Q: The target is a YokE-like PH domain-containing protein from Kocuria, possibly just one domain of it: MREDLTAACRPLGVIQRVVLREQLRRAEVLLDPAETVQVLAPGWWRGRRTLVVVTTSRLLLVRRELGCSTRDQVTYPLRGIGTLRVQACPPEGVRFRVSVGLDLEEFSVTRHVGLVEHALRGARS

The starting design is a 64-residue minibinder: MSLEEKVRFYLSKALDAADMKEFKKELEKVKKMKIVLKKNDDSKIKEFKKETIALMEELEKIAA

Where do they meet?

A: The binder's first and third helices face a site that includes the target's Trp44, Pro91, Glu92, a helix bearing Gln16 and Val19, and arginines 21, 48, 49, 64 and 111. Every structure and binding effect here is computed, not measured.

Q: Binder Glu51 touches target Leu66 and pairs with Arg48, while Ala54 has no steady partner. Does E51D/A54Y compromise recognition?

A: No, predicted recognition improves, making this the running best. Asp51 pairs with Arg64, and Tyr54 lies against that arginine. Either swap could be responsible.

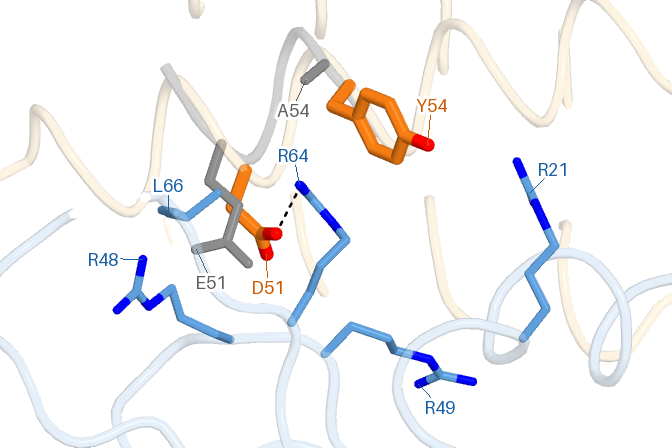
E51D/A54Y near target Arg48, Arg64 and Leu66, with old side chains gray, new ones orange and target residues blue. Each close-up shows one of several predicted models, with close polar atoms joined by dashes; the text follows the consensus of the predictions, so the two can differ.

Q: Binder Leu11 rests on target Trp44, and Asp16 bonds to Gln16 and Arg111. Is the L11A/D16S variant worse than the running best?

A: Yes, it is predicted to be far worse, with no reliable placement. Shortening both side chains probably sacrifices nonpolar and charged contacts together.

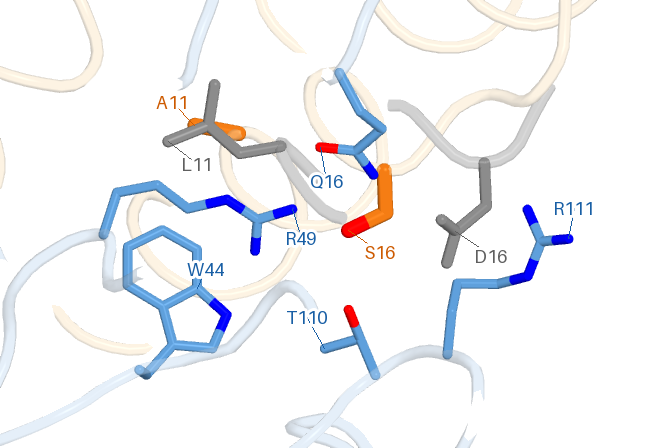
L11A/D16S with target Gln16, Trp44 and Arg111.

Q: Binder Phe9 touches target Pro91, and Asp51 pairs with Arg64. Does F9A/D51V improve complementarity?

A: No, modelled binding worsens. Both new residues still touch the target, but valine cannot form the salt bridge, a plausible cost among arginines.

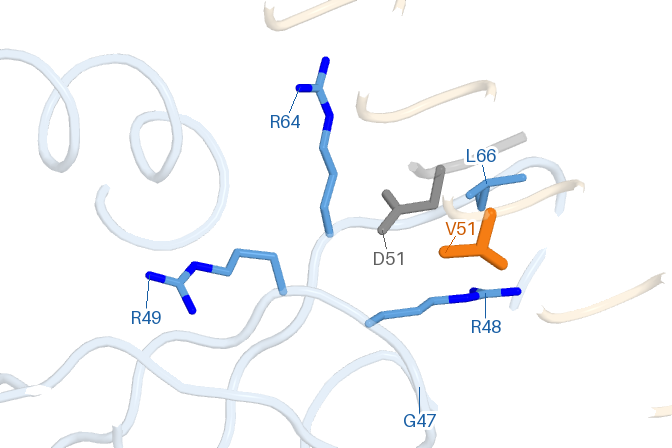
D51V with target Arg48, Arg64 and Leu66.

Q: Binder Leu55 meets target Val19 and Arg49, and Glu58 pairs with Arg21. Does L55W/E58V compromise recognition?

A: Yes, severely, and the prediction settles on no convincing pose. Tryptophan may be too bulky, and valine removes a complementary charge.

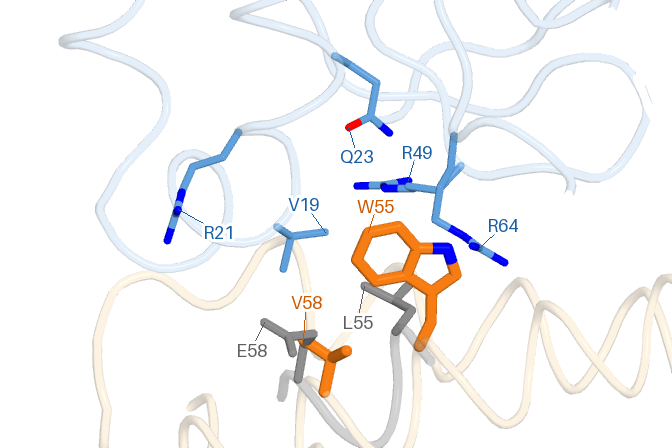
L55W/E58V with target Val19, Arg21 and Arg49.

Q: Binder Leu15 contacts target Gln16, Val19 and Arg49, and Phe48 covers Gly47. Is L15A/F48K worse than the running best?

A: Yes, it is expected to bind less well. Lys48 still meets Gly47, but Ala15 reaches only Gln16, and binder Leu11 leaves Trp44. Thinner packing may be the reason.

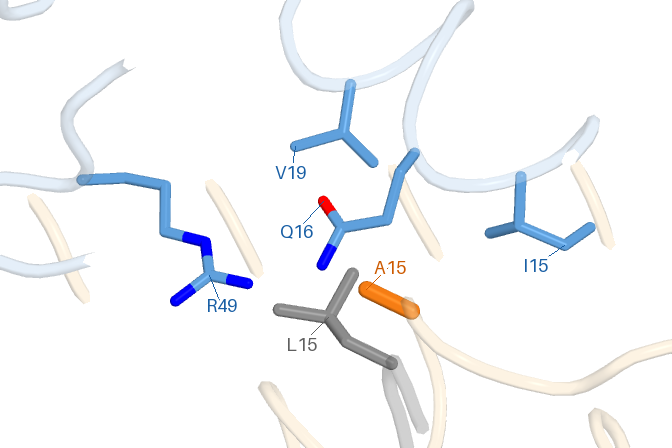
L15A with target Gln16, Val19 and Arg49.

Q: Binder Lys50 grazes target Arg64 and Leu66, and Tyr54 leans on Arg64. Does K50I/Y54R improve complementarity?

A: No, predicted binding is about unchanged, so the running best stays. Neither new residue makes much contact, but binder Glu58 regains a salt bridge to Arg64, perhaps compensating.

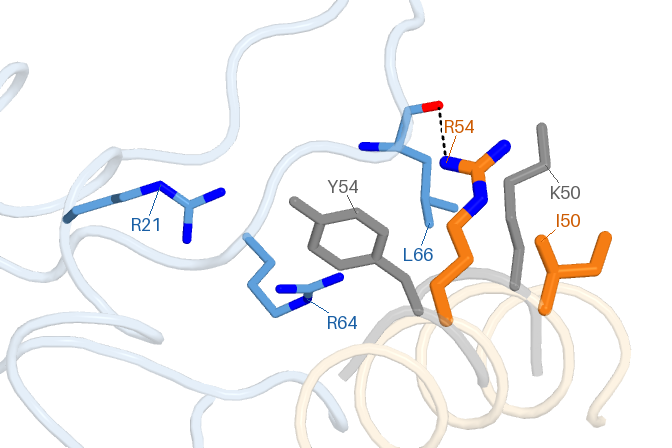
K50I/Y54R with target Arg21, Arg64 and Leu66.

Q: Binder Glu5 sits near the like-charged target Glu92, and Glu47 brushes Arg48 and Leu66. Does E5K/E47R compromise recognition?

A: Yes, predicted recognition suffers. Lys5 hardly reaches Glu92, while Arg47 puts positive charge beside target Arg48, suggesting repulsion. Binder Asp51 also loses its bridge to Arg64.

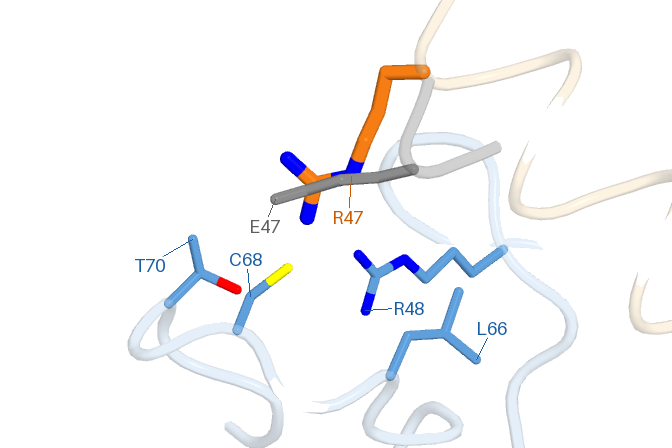
E47R with target Arg48 and Leu66.

Q: Binder Arg8 lies on target Trp44 and pairs with Glu92, while Leu15 meets Gln16, Val19 and Arg49. Is R8Y/L15F worse than the running best?

A: Yes, far worse in the prediction, which yields no trustworthy arrangement. Two rigid rings may crowd this face.

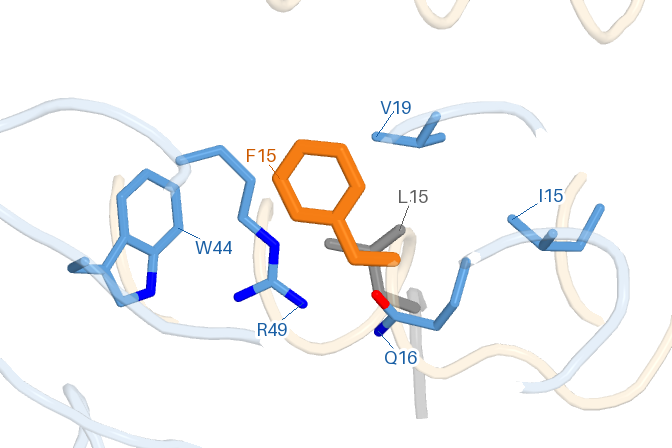
L15F with target Gln16, Val19, Trp44 and Arg49.

Q: With binder Phe9 on target Pro91 and Asp51 paired with Arg64, does F9M/D51Y improve complementarity?

A: No, computed binding worsens. Met9 keeps the proline contact, and Tyr51 hydrogen-bonds to the Arg49 backbone, but the salt bridge goes. As with valine, losing the acid looks costly.

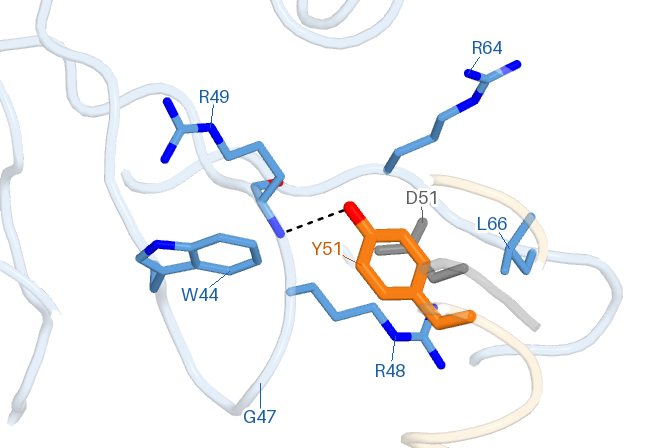
D51Y with target Arg48, Arg49 and Arg64.

Q: Binder Leu15 still spans target Gln16, Val19 and Arg49. Does L15A alone compromise recognition?

A: Yes, predicted recognition declines. Alanine keeps only Gln16, and binder Leu55 loses Val19 and Arg49 too. In this setting, Leu15 seems to support a shared nonpolar patch.

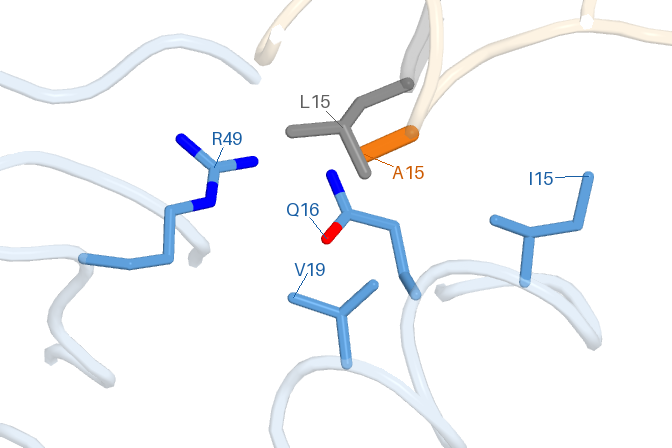
L15A with target Ile15, Gln16, Val19 and Arg49.

Q: Binder Arg8 engages target Trp44 and Glu92, and Lys50 skims Arg64 and Leu66. Is R8E/K50T worse than the running best?

A: No, it is predicted to be roughly equivalent, and is not kept. The binder shifts, Glu8 and Asp51 pair with target Arg49, and Thr50 stays peripheral. These gains may offset binder Met1 and Phe9 leaving Pro91.

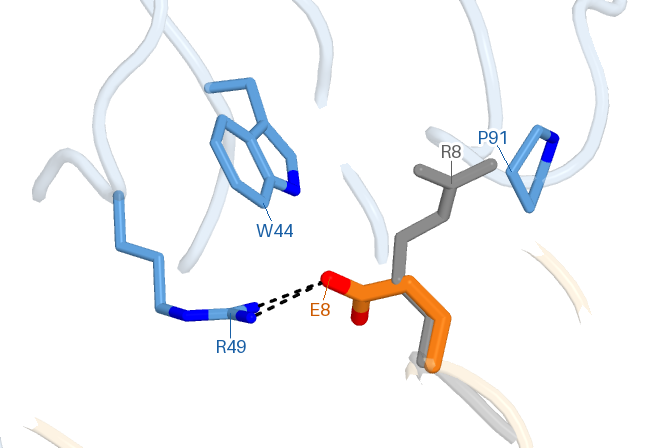
R8E with target Trp44, Arg49 and Pro91.

Q: Binder Ser12 hydrogen-bonds to target Trp44, and Glu47 lightly touches Arg48 and Leu66. Does S12R/E47W improve complementarity?

A: No, predicted binding is much worse, without a dependable pose. Arginine may be too long for position 12 and repelled by target Arg49, though the tryptophan could also contribute.

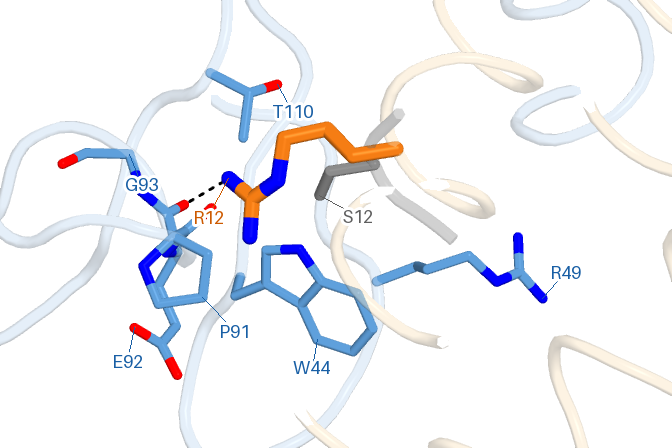
S12R with target Trp44, Arg49, Pro91 and Glu92.

Q: Binder Phe9 rests on target Pro91, and Glu47 only grazes the area around Leu66. Does F9M/E47D compromise recognition?

A: No, modelled recognition improves, and this becomes the running best. Met9 stays on Pro91, and Asp47 settles against Leu66 with its negative charge retained. These small contact changes do little to explain the gain.

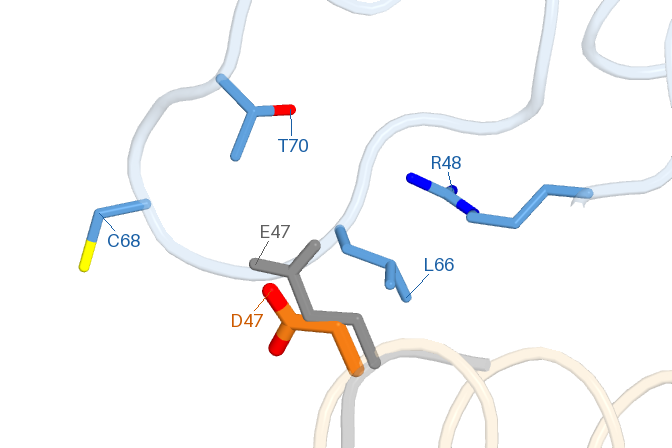
E47D with target Arg48 and Leu66.

Q: Binder Ser12 has its hydrogen bond to target Trp44. Is S12N worse than the running best?

A: No, it is predicted to be better, and is carried forward. Asn12 keeps that bond and adds others to the backbone of Pro91 and Glu92. Its amide apparently reaches partners that serine cannot, without arginine's bulk or charge.

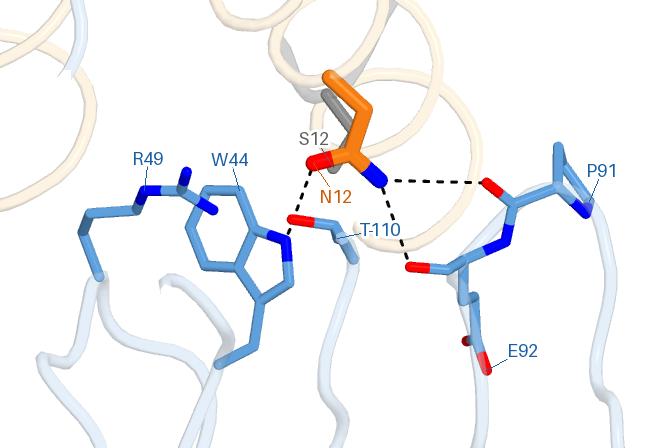
S12N with target Trp44, Pro91 and Glu92.

Q: Binder Arg8 contacts target Trp44 and Glu92, and Leu15 meets Gln16, Val19 and Arg49. Does R8M/L15A improve complementarity?

A: Yes, predicted binding improves, giving a new running best. Met8 lies against Trp44 and Glu92, Ala15 touches Gln16, and binder Asn12 gains Arg49 and Thr110. L15A alone hurt earlier, so either Met8 outweighs that cost or alanine suits its new neighbours, perhaps by making room for Asn12 to reach Arg49.

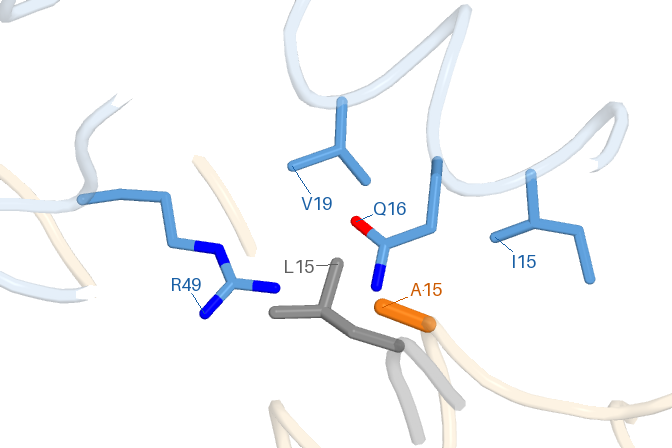
L15A with target Gln16, Val19 and Arg49.

Q: Binder Met9 sits on target Pro91, and Leu55 on Arg49. Does M9Y/L55Q compromise recognition?

A: Yes, computed recognition weakens. Tyr9 keeps Pro91 and Gln55 hydrogen-bonds to Arg49, but binder Asp51 loses a bridge to Arg48, and Thr52 leaves Trp44. The new bond may not repay that disturbance.

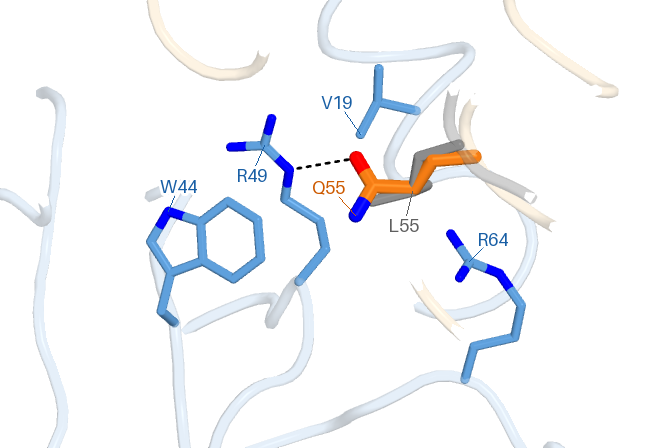
L55Q with target Val19, Trp44 and Arg49.

Q: Binder Asp16 bonds to target Gln16 and touches Arg111, while Leu55 rests on Arg49. Is D16Q/L55Q worse than the running best?

A: Yes, it is predicted to be worse. The glutamine at 16 drops the hydrogen bond, and Gln55 again bonds to Arg49 as Asp51 and Thr52 lose the same contacts. The repetition suggests leucine suits 55, though L55Q never appears alone.

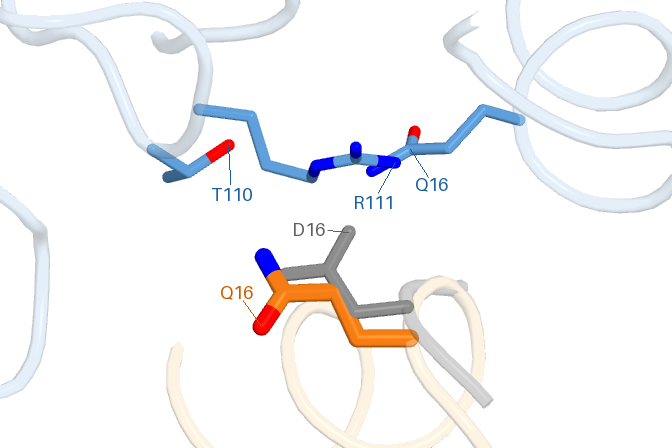
D16Q with target Gln16, Thr110 and Arg111.

Q: Binder Met1 touches target Pro91, and Glu58 pairs with Arg21. Does M1V/E58Y improve complementarity?

A: No, expected binding worsens. Val1 has no steady partner, while Tyr58 meets Val18 and hydrogen-bonds to Arg21. That probably fails to replace the salt bridge and proline contact.

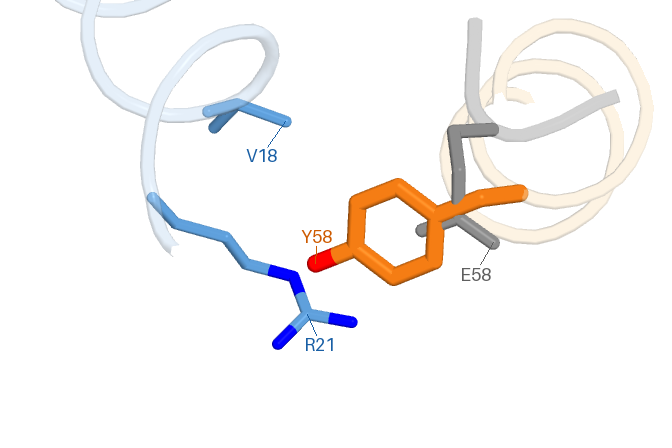
E58Y with target Val18 and Arg21.

Q: Binder Lys50 hardly reaches target Arg64. Does K50E compromise recognition?

A: No, predicted recognition is essentially unaffected, and the swap is not kept. Glu50 is just as remote, so its charge likely matters little.

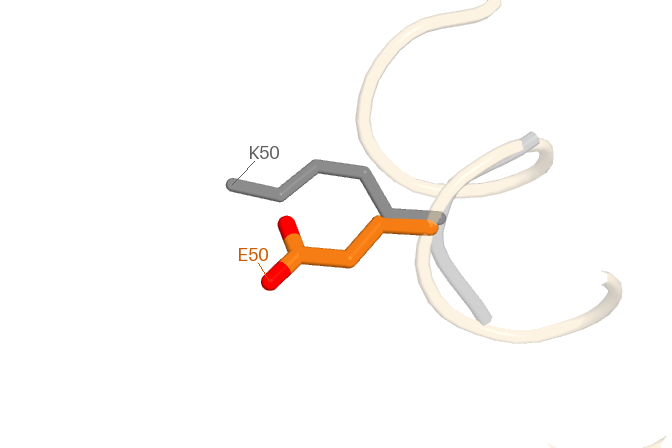
K50E, with no target residue close enough to be drawn.

Q: Which design comes out best overall?

A: The one carrying R8M/F9M/S12N/L15A/E47D/E51D/A54Y, predicted to bind far better than the start, with a confidently modelled interface: MSLEEKVMMYLNKAADAADMKEFKKELEKVKKMKIVLKKNDDSKIKDFKKDTIYLMEELEKIAA

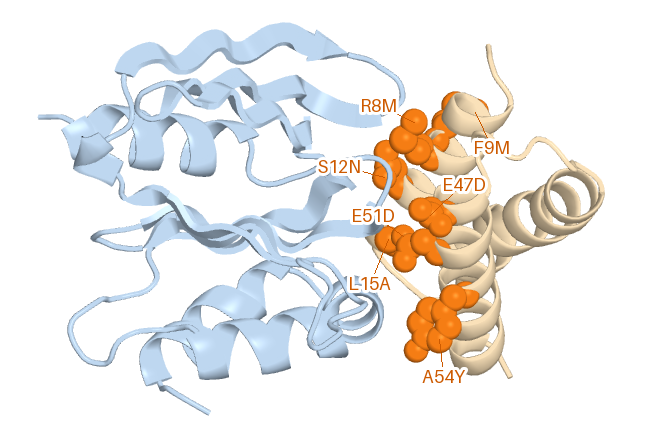
The final complex, with the target pale blue, the binder pale orange and side chains that differ from the start as orange spheres.

Q: What does this target want from a binder?

A: The predictions favor flexible nonpolar side chains around the target's Trp44 and Pro91, supplied by binder Met1, Met8, Met9 and Leu11. Among them, a compact amide at 12 hydrogen-bonds to Trp44, Arg49 and the nearby backbone, the clearest gain from a single swap. Facing the target's arginines, they favor acids at 16, 47, 51 and 58, with leucine at 55 against Arg49. Tyr54 fits against Arg64 but seems replaceable, position 50 is tolerant, and alanine at 15 appears beneficial only in combination, here with Met8 and Asn12.

They disfavor removing those acids, placing positive charge beside target Arg48, and adding bulk at 12, 15 or 55, although these cautions rest on paired swaps.